User: A phenylalanine sits amid the helical site of this target, a LuxR-family regulatory protein from Geodermatophilus africanus, or possibly one domain of it. The binder is an 88-residue minibinder.

Target: MAGRLAHRAGDLALARSHLRRAVRFAETWGRDVELVRALSSLAEVELAAGDRGAAREAATRAREVAGATPLRRLAAAELQAVETRLGRGAVRAARRLGRLHEDLTDRELSVLTALSGPASQREVGEALFLSVNTVKGYTKSLYRKLGASSRREAVEQGRALGLI

Starting binder: MSIEELIKEFFKLVDKMDEKIEENPERFSEEALEELESLKTSFFIYVGDTLERRKENGDDDDDDDDKVKKRLARYIRKLRKIYIKLLQ

Predicted complex (target, then binder):
């Protein structure tokens, strides 16, 4: 769903313009779930246009709104998907530059992204359909790979590397 | 109904539908949920563009009002049709 308008007729500039207006409309009318969806779609369009900075900015705004608002499963999945795509590109870049010495899997990126919000590890498990023990395992792996000793430090390192 | 009242009516129905979906999300087919989300996306784009155009250009005469209201009424009718499907 999130990428449909972005792929229509290959007119990314038009899709960007429409989505920016939709974002303003959703903000004005206090439609937070729809705002997250519009921002996720905007991030997809910016990725398709090759503007990784703008894509990251839109995804970060979406995550901030999502932290204050219960999301439905579809909206949460859409945001997670675009964040994972952004993270994959950042892993490749960090590996190429020698700033990251091991790959992060898609699961590890998903867990890291979810940990960047306010959710507990148990809540992360519920959102990703993972047991809490599985989430703890990914968290331990993430801390080792990022050189982090806490959730906050792992999130800070992830942001510094552009992974989230 | 005014343009504002039609927008509020669309949101009222969306909120009612979203509440039902959240109560039992597994009951609904992916096709029905996708149809709903596609219509919502189209609505937000149309209204966002329309309100910005009217604000910036002042194109808000009676003919434009009627055209916008007609389009909003069409969105509401499509949404009600989806809602009836979800009540099954």
């Amino acid at each position: 769903m999130a990428g449909r308008l972005a792929h229509r007729a290959g007119d990314l500039a038009l899709a960007r313009s429409h989505l920016r207006r939709a974002v303003r409309f959703a903000e004005t009318w206090g439609r937070d779930v729809e705002l997250v969806r519009a921002l996720s779609s905007l991030a997809e369009v910016e990725l398709a246009a090759g503007d990784r900075g703008a894509a990251r900015e839109a995804a970060t705004r979406a995550r901030e709104v999502a932290g204050a608002t219960p999301l439905r499963r579809l909206a949460a999945a859409e945001l997670q998907a675009v964040e994972t795509r952004l993270g994959r590109g950042a892993v490749r870049a960090a590996r190429r530059l020698g700033r990251l010495h091991e790959d992060l899997t898609d699961r590890e990126l998903s867990v890291l992204t979810a940990l960047s919000g306010p959710a507990s590890q148990r809540e992360v498990g519920e959102a990703l359909f993972l047991s809490v023990n599985t989430v703890k395992g990914y968290t331990k792996s993430l801390y080792r790979k990022l050189g982090a000793s806490s959730r906050r430090e792992a999130v800070e390192q992830g942001r510094a590397l552009g992974l989230i | 109904m005014s343009i504002e009242e039609l927008i509020k009516e669309f949101f009222k129905l969306v909120d009612k539908m979203d509440e039902k979906i959240e109560e039992n999300p597994e009951r609904f087919s992916e096709e029905a949920l996708e149809e709903l989300e596609s219509l919502k996306t189209s609505f937000f784009i149309y209204v966002g563009d329309t309100l910005e155009r009217r604000k910036e250009n002042g194109d808000d005469d009676d003919d434009d009002d009627d055209k916008v209201k007609k389009r909003l009424a069409r969105y509401i009718r499509k949404l009600r049709k989806i809602y009836i499907k979800l009540l099954q």

How do they meet?

Advisor: The binder's first two helices surround that residue, the target's F25, and reach its W29 and several arginines. All structures and outcomes here are inferred from computer predictions, not measured. Each trial modifies the baseline, the best design so far.

User: What do F11I and R27K do to the binder?

Advisor: F11 lies against the target's F25, W29 and R31, while the binder's loop residue R27 has no lasting contact. The pair underperforms in silico, with no reliable binding arrangement. Losing the ring is the likelier cause, though neither replacement is isolated.

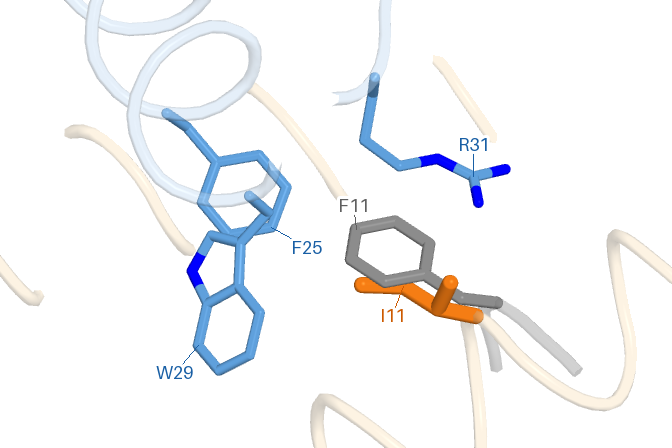
F11I beside the target's F25, W29 and R31, with the old side chain gray, the new one orange and target residues blue. In every panel, a dashed line is a polar contact in that particular model; the text follows the consensus of the predictions, so the two can differ.

User: How about D15P, E34I and L51T?

Advisor: D15 forms a salt bridge with the target's R31, L51 touches its F25, and the binder's E34 has no consistent partner. The combination is predicted to be severely damaging, and placement becomes uncertain. Proline removes the charge and may disrupt the first helix, while threonine offers less hydrophobic surface.

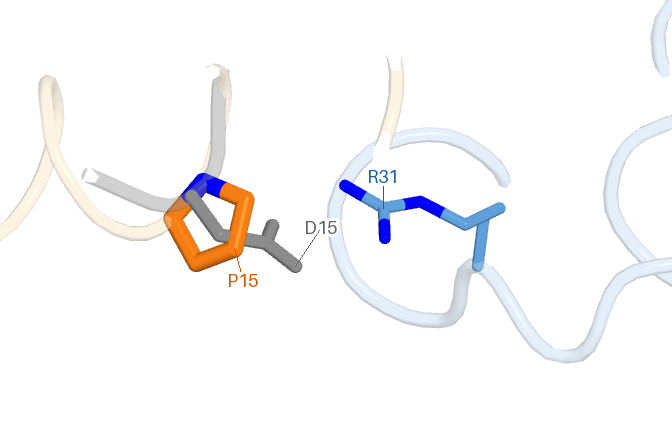
D15P near the target's R31, overlaid on the baseline's pose.

User: E52, in the second helix, rests on the target's R21 and pairs with its R24. What happens with E52F?

Advisor: Predicted binding is stronger, and this becomes the baseline. F52 contacts the target's R21, R24 and F25. A ring can lie along arginine side chains while extending the aromatic cluster, which apparently outweighs the lost salt bridge.

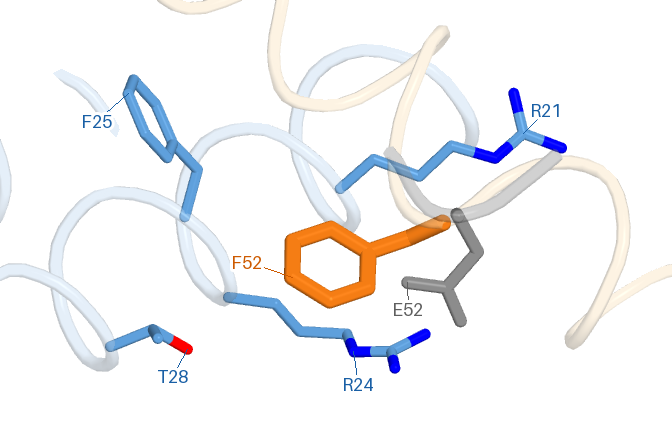
E52F with the target's R21, R24, F25 and T28.

User: And I7V, I21W and E37D together?

Advisor: I7 touches the target's F25 and W29, and I21 grazes its R72. The binder's E37 forms salt bridges with the target's R37 and R72, a backbone hydrogen bond with R37, and a contact with L74. This trial underperforms badly in silico, yielding no trustworthy complex. Two shortened side chains may fall short of their partners, or tryptophan may crowd the interface.

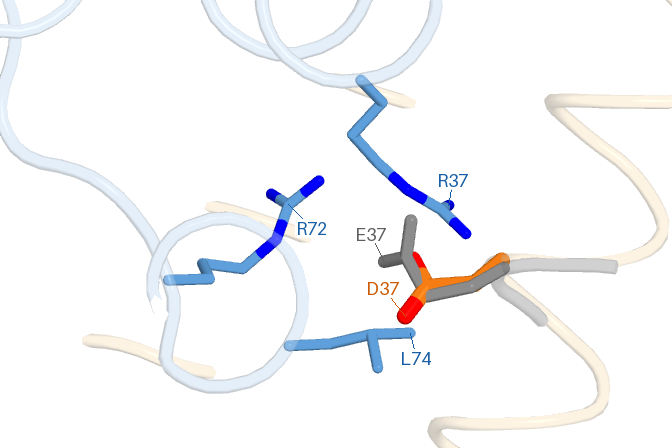
E37D with the target's R37, R72 and L74.

User: What does D15A do alone, given that aspartate's salt bridge to the target's R31?

Advisor: Predicted binding is much weaker, and the binder has no convincing placement. Alanine suits helices, so the loss points to the missing carboxylate, which could also help explain the trial containing D15P.

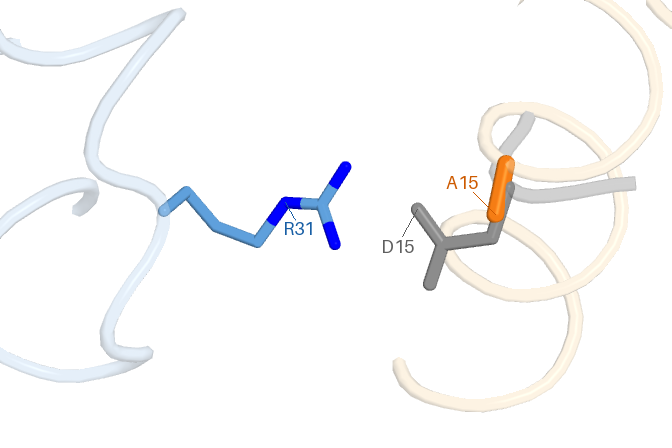
D15A opposite the target's R31.

User: F11 sits by the target's R31 as well as its F25 and W29. How does F11E fare?

Advisor: It is predicted to be very harmful, leaving the complex unresolved. Although glutamate could in principle pair with arginine, it probably pays heavily for burying a charge beside two aromatic rings.

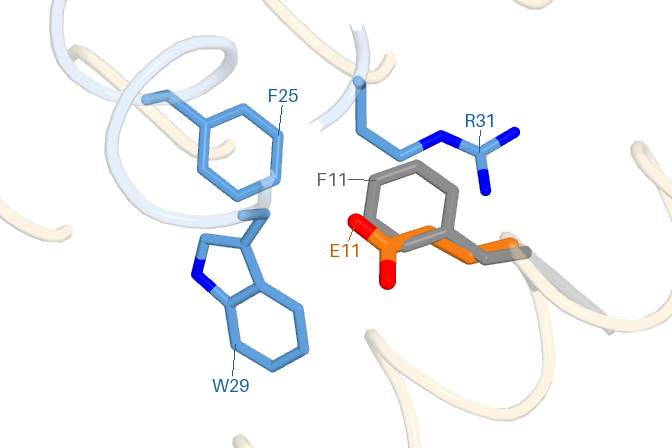
F11E near the target's F25, W29 and R31, overlaid on the baseline's pose.

User: What about E37F, L51I and F52L?

Advisor: E37 bridges the target's R37 and R72, L51 meets its F25, and F52 covers its R21, R24 and F25. Together the replacements greatly weaken predicted binding. F37 touches the target's R37 without any salt bridge, I51 still meets F25, and L52 only brushes R24. Lost charge pairing and lost coverage could both contribute.

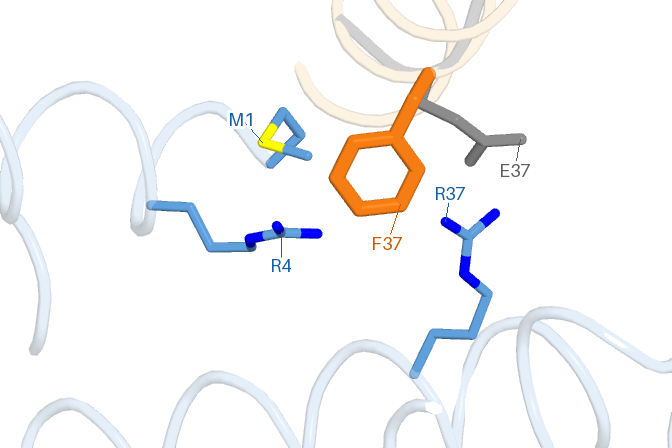
E37F with the target's M1, R4 and R37, the old binder overlaid on the new pose.

User: Suppose the binder takes F44Y, I45Q and F52M.

Advisor: F44 nestles among the target's F25, A26, R31 and E34, I45 leans on its H18, and F52 spans its R21, R24 and F25. The set is predicted to be highly damaging, with no dependable arrangement. An enclosed hydroxyl, a polar glutamine or the missing ring might each be responsible.

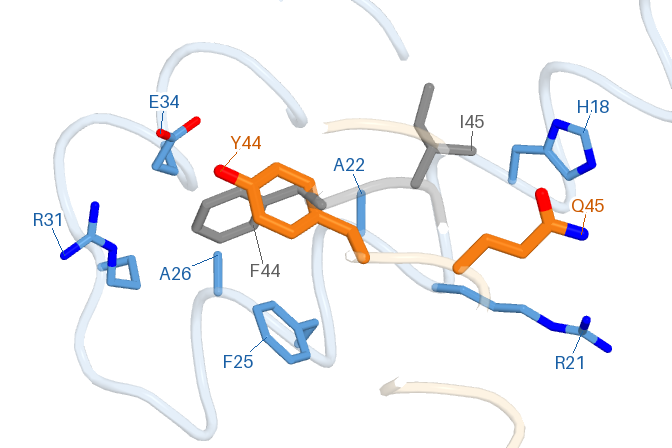
F44Y and I45Q with the target's H18, R21, A22, F25, A26, R31 and E34.

User: I7 lies against the target's F25 and W29. What does I7Y give?

Advisor: Much weaker predicted binding, and no settled placement. Tyrosine may be too long or too polar for this spot, so aromatic neighbors do not guarantee that another ring fits.

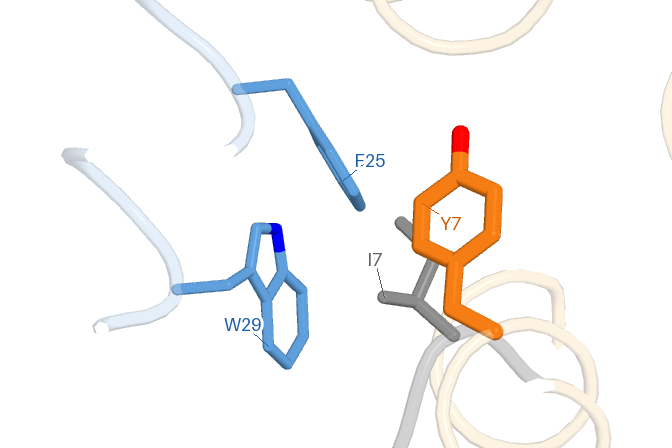
I7Y beside the target's F25 and W29.

User: How do G48W and D49N behave?

Advisor: G48 lightly contacts the target's R21 and F25, while D49 hydrogen-bonds to its H18 and forms a salt bridge with R21. The pair underperforms by a wide margin in silico, and its contacts cannot be trusted. Tryptophan may obstruct a close approach of the helices, and asparagine gives up the charge.

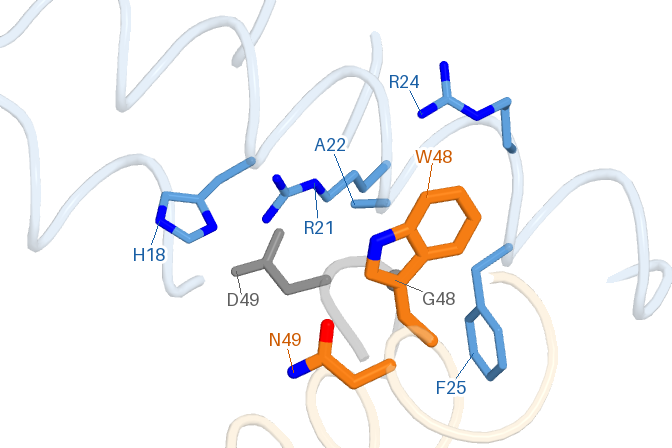
G48W and D49N with the target's H18, R21, A22, R24 and F25.

User: And E37A with F52M?

Advisor: E37 engages the target's R37, R72 and L74, and F52 its R21, R24 and F25. Predicted binding is far weaker, with no credible complex. Alanine cannot pair with arginines and methionine lacks a flat face, but their effects cannot be separated.

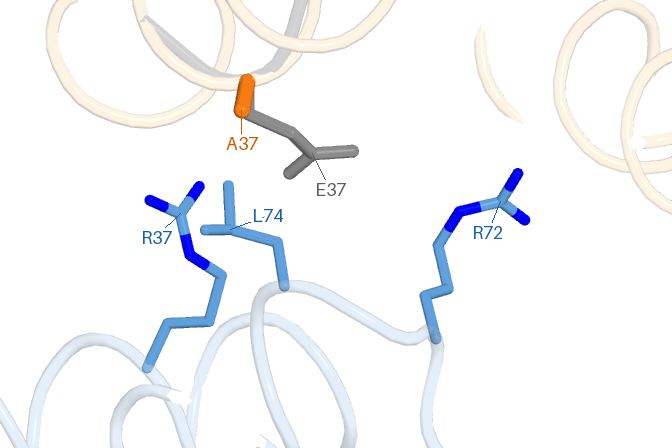
E37A near the target's R37, R72 and L74, overlaid on the baseline's pose.

User: V47 and L51 both contact the target's F25. What comes of V47G with L51F?

Advisor: The pair outperforms the baseline in silico, and both replacements carry forward. F51 rests on the target's F25, while G47 hardly reaches it. Removing valine may make room for the larger ring one helical turn away, though neither change is tested alone.

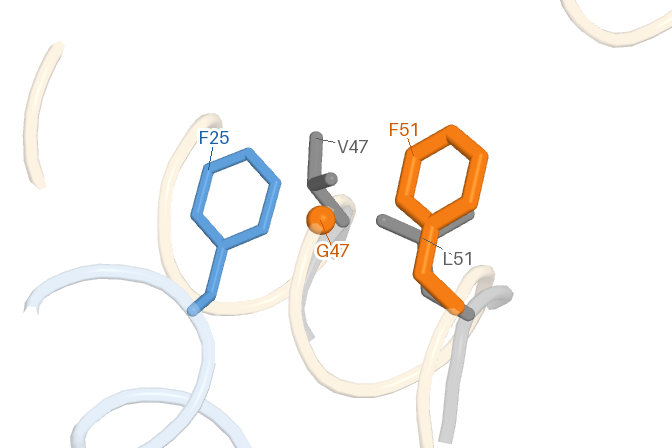
L51F and V47G around the target's F25.

User: What of D15R, E22R and F52Y?

Advisor: D15 pairs with the target's R31, E22 with its R72, and F52 lies across its R21, R24 and F25. This trial is predicted to be very harmful, and no clear arrangement emerges. The charge reversals plausibly turn attraction into repulsion, which leaves the tyrosine's own effect unknown.

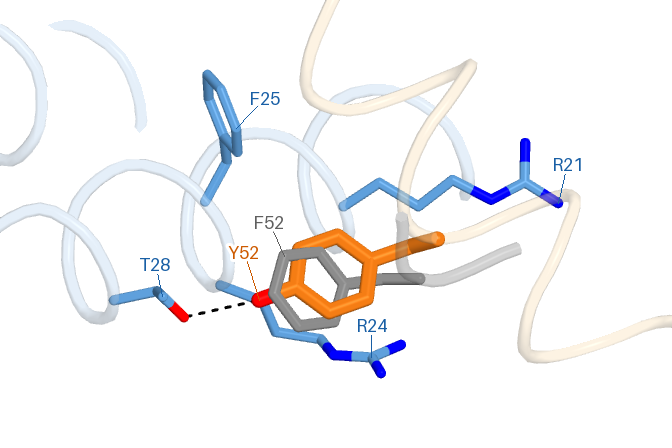
F52Y with the target's R21, R24, F25 and T28.

User: How does D18Y do?

Advisor: D18 meets the target's R72 through packing, a salt bridge and a backbone hydrogen bond, but sits near its like-charged E34. The replacement is predicted to be tolerated, with essentially no change, so the baseline stays. Y18 lies against the target's R72, and the binder's K40 now packs against its E34. Relieved repulsion may offset the lost polar bonds.

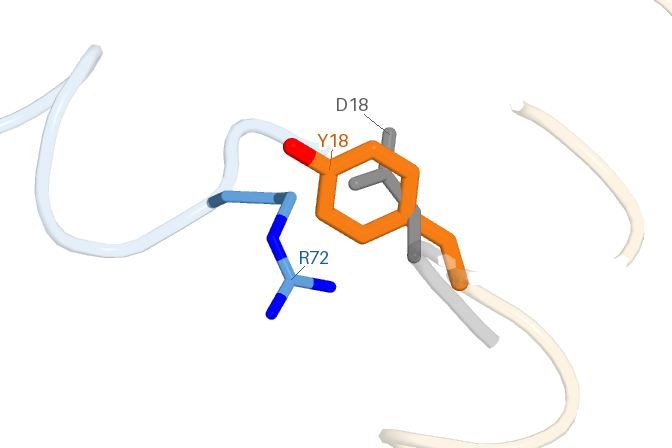
D18Y beside the target's R72.

User: In the baseline, K40 just skims the target's E34. What about K40V?

Advisor: It is predicted to be harmless but brings no clear gain, and the baseline is unchanged. V40 sits against the target's E34, perhaps trading a loose charge attraction for a snugger fit.

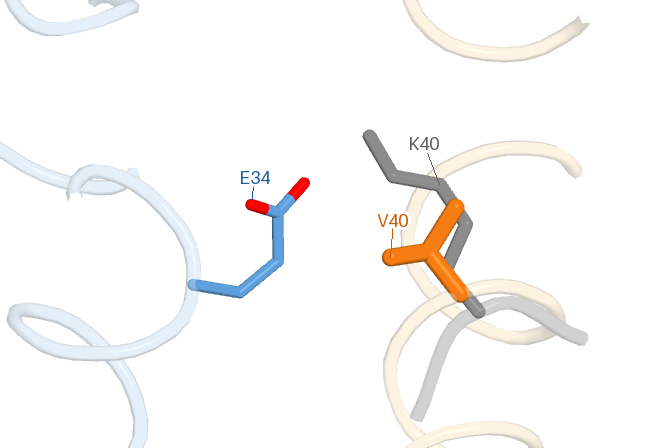
K40V beside the target's E34.

User: What if D18Y and K40V are combined with I45L?

Advisor: D18 pairs with the target's R72, K40 skims its E34, and I45 touches its A2 and H18. The combination is predicted to be advantageous and becomes the baseline. Y18 meets the target's R72, V40 its E34 and L45 its H18, while F52 additionally reaches its T28. Since the first two replacements are individually neutral, leucine or a joint effect may improve the seating; the contacts do not settle which.

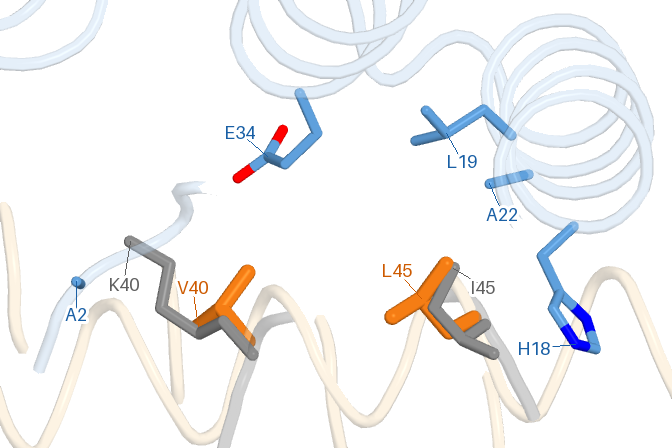
I45L and K40V with the target's A2, H18, L19, A22 and E34.

User: And F11L with G48A?

Advisor: F11 contacts the target's F25, W29 and R31, and G48 lies just within reach of its R21, A22 and F25. Predicted binding is weaker, so the baseline stands. L11 keeps the target's W29 and R31 but loses F25, which A48 now touches. The binder's E56 gains a salt bridge to the target's R24, while F52 loses T28. The smaller residue at 11 may leave a gap, or the new methyl may nudge the second helix.

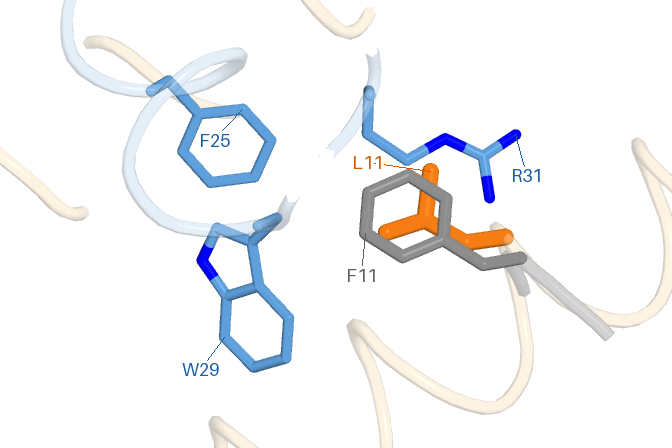
F11L with the target's F25, W29 and R31.

User: Which design comes out best overall?

Advisor: The one carrying D18Y, K40V, I45L, V47G, L51F and E52F. It far outperforms the start in silico, with a confidently modelled interface.

Final binder: MSIEELIKEFFKLVDKMYEKIEENPERFSEEALEELESLVTSFFLYGGDTFFRRKENGDDDDDDDDKVKKRLARYIRKLRKIYIKLLQ

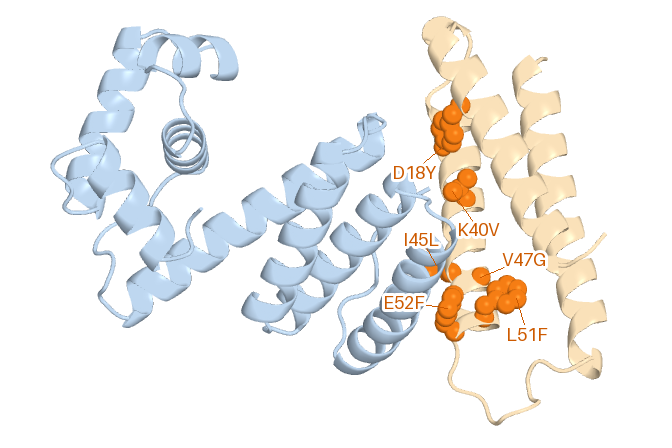
The final complex, with the target pale blue, the binder pale orange and side chains that differ from the start as orange spheres.

User: What does this target want from a binder?

Advisor: The predictions favor a hydrophobic collar around the target's F25, formed by the binder's I7, F11, F43, F44, F51 and F52. I7 and F11 also cover the target's W29, and F52 lies along its R21 and R24. Phenylalanine is preferred at 11 and 52, and at 51 when paired with glycine at 47.

Around that core, they favor acids facing the target's arginines: D15 for R31, E37 for R37 and R72, and D49 for R21. The evidence is most direct for D15, since the others change only in combinations. Y18, V40 and L45 help as a group.

The predictions argue against charge at binder position 11, tyrosine at 7 and removing the acid at 15. With less certainty, they also discourage enlarging G48, adding polar groups at 44 and 45, and placing arginines opposite the target's own.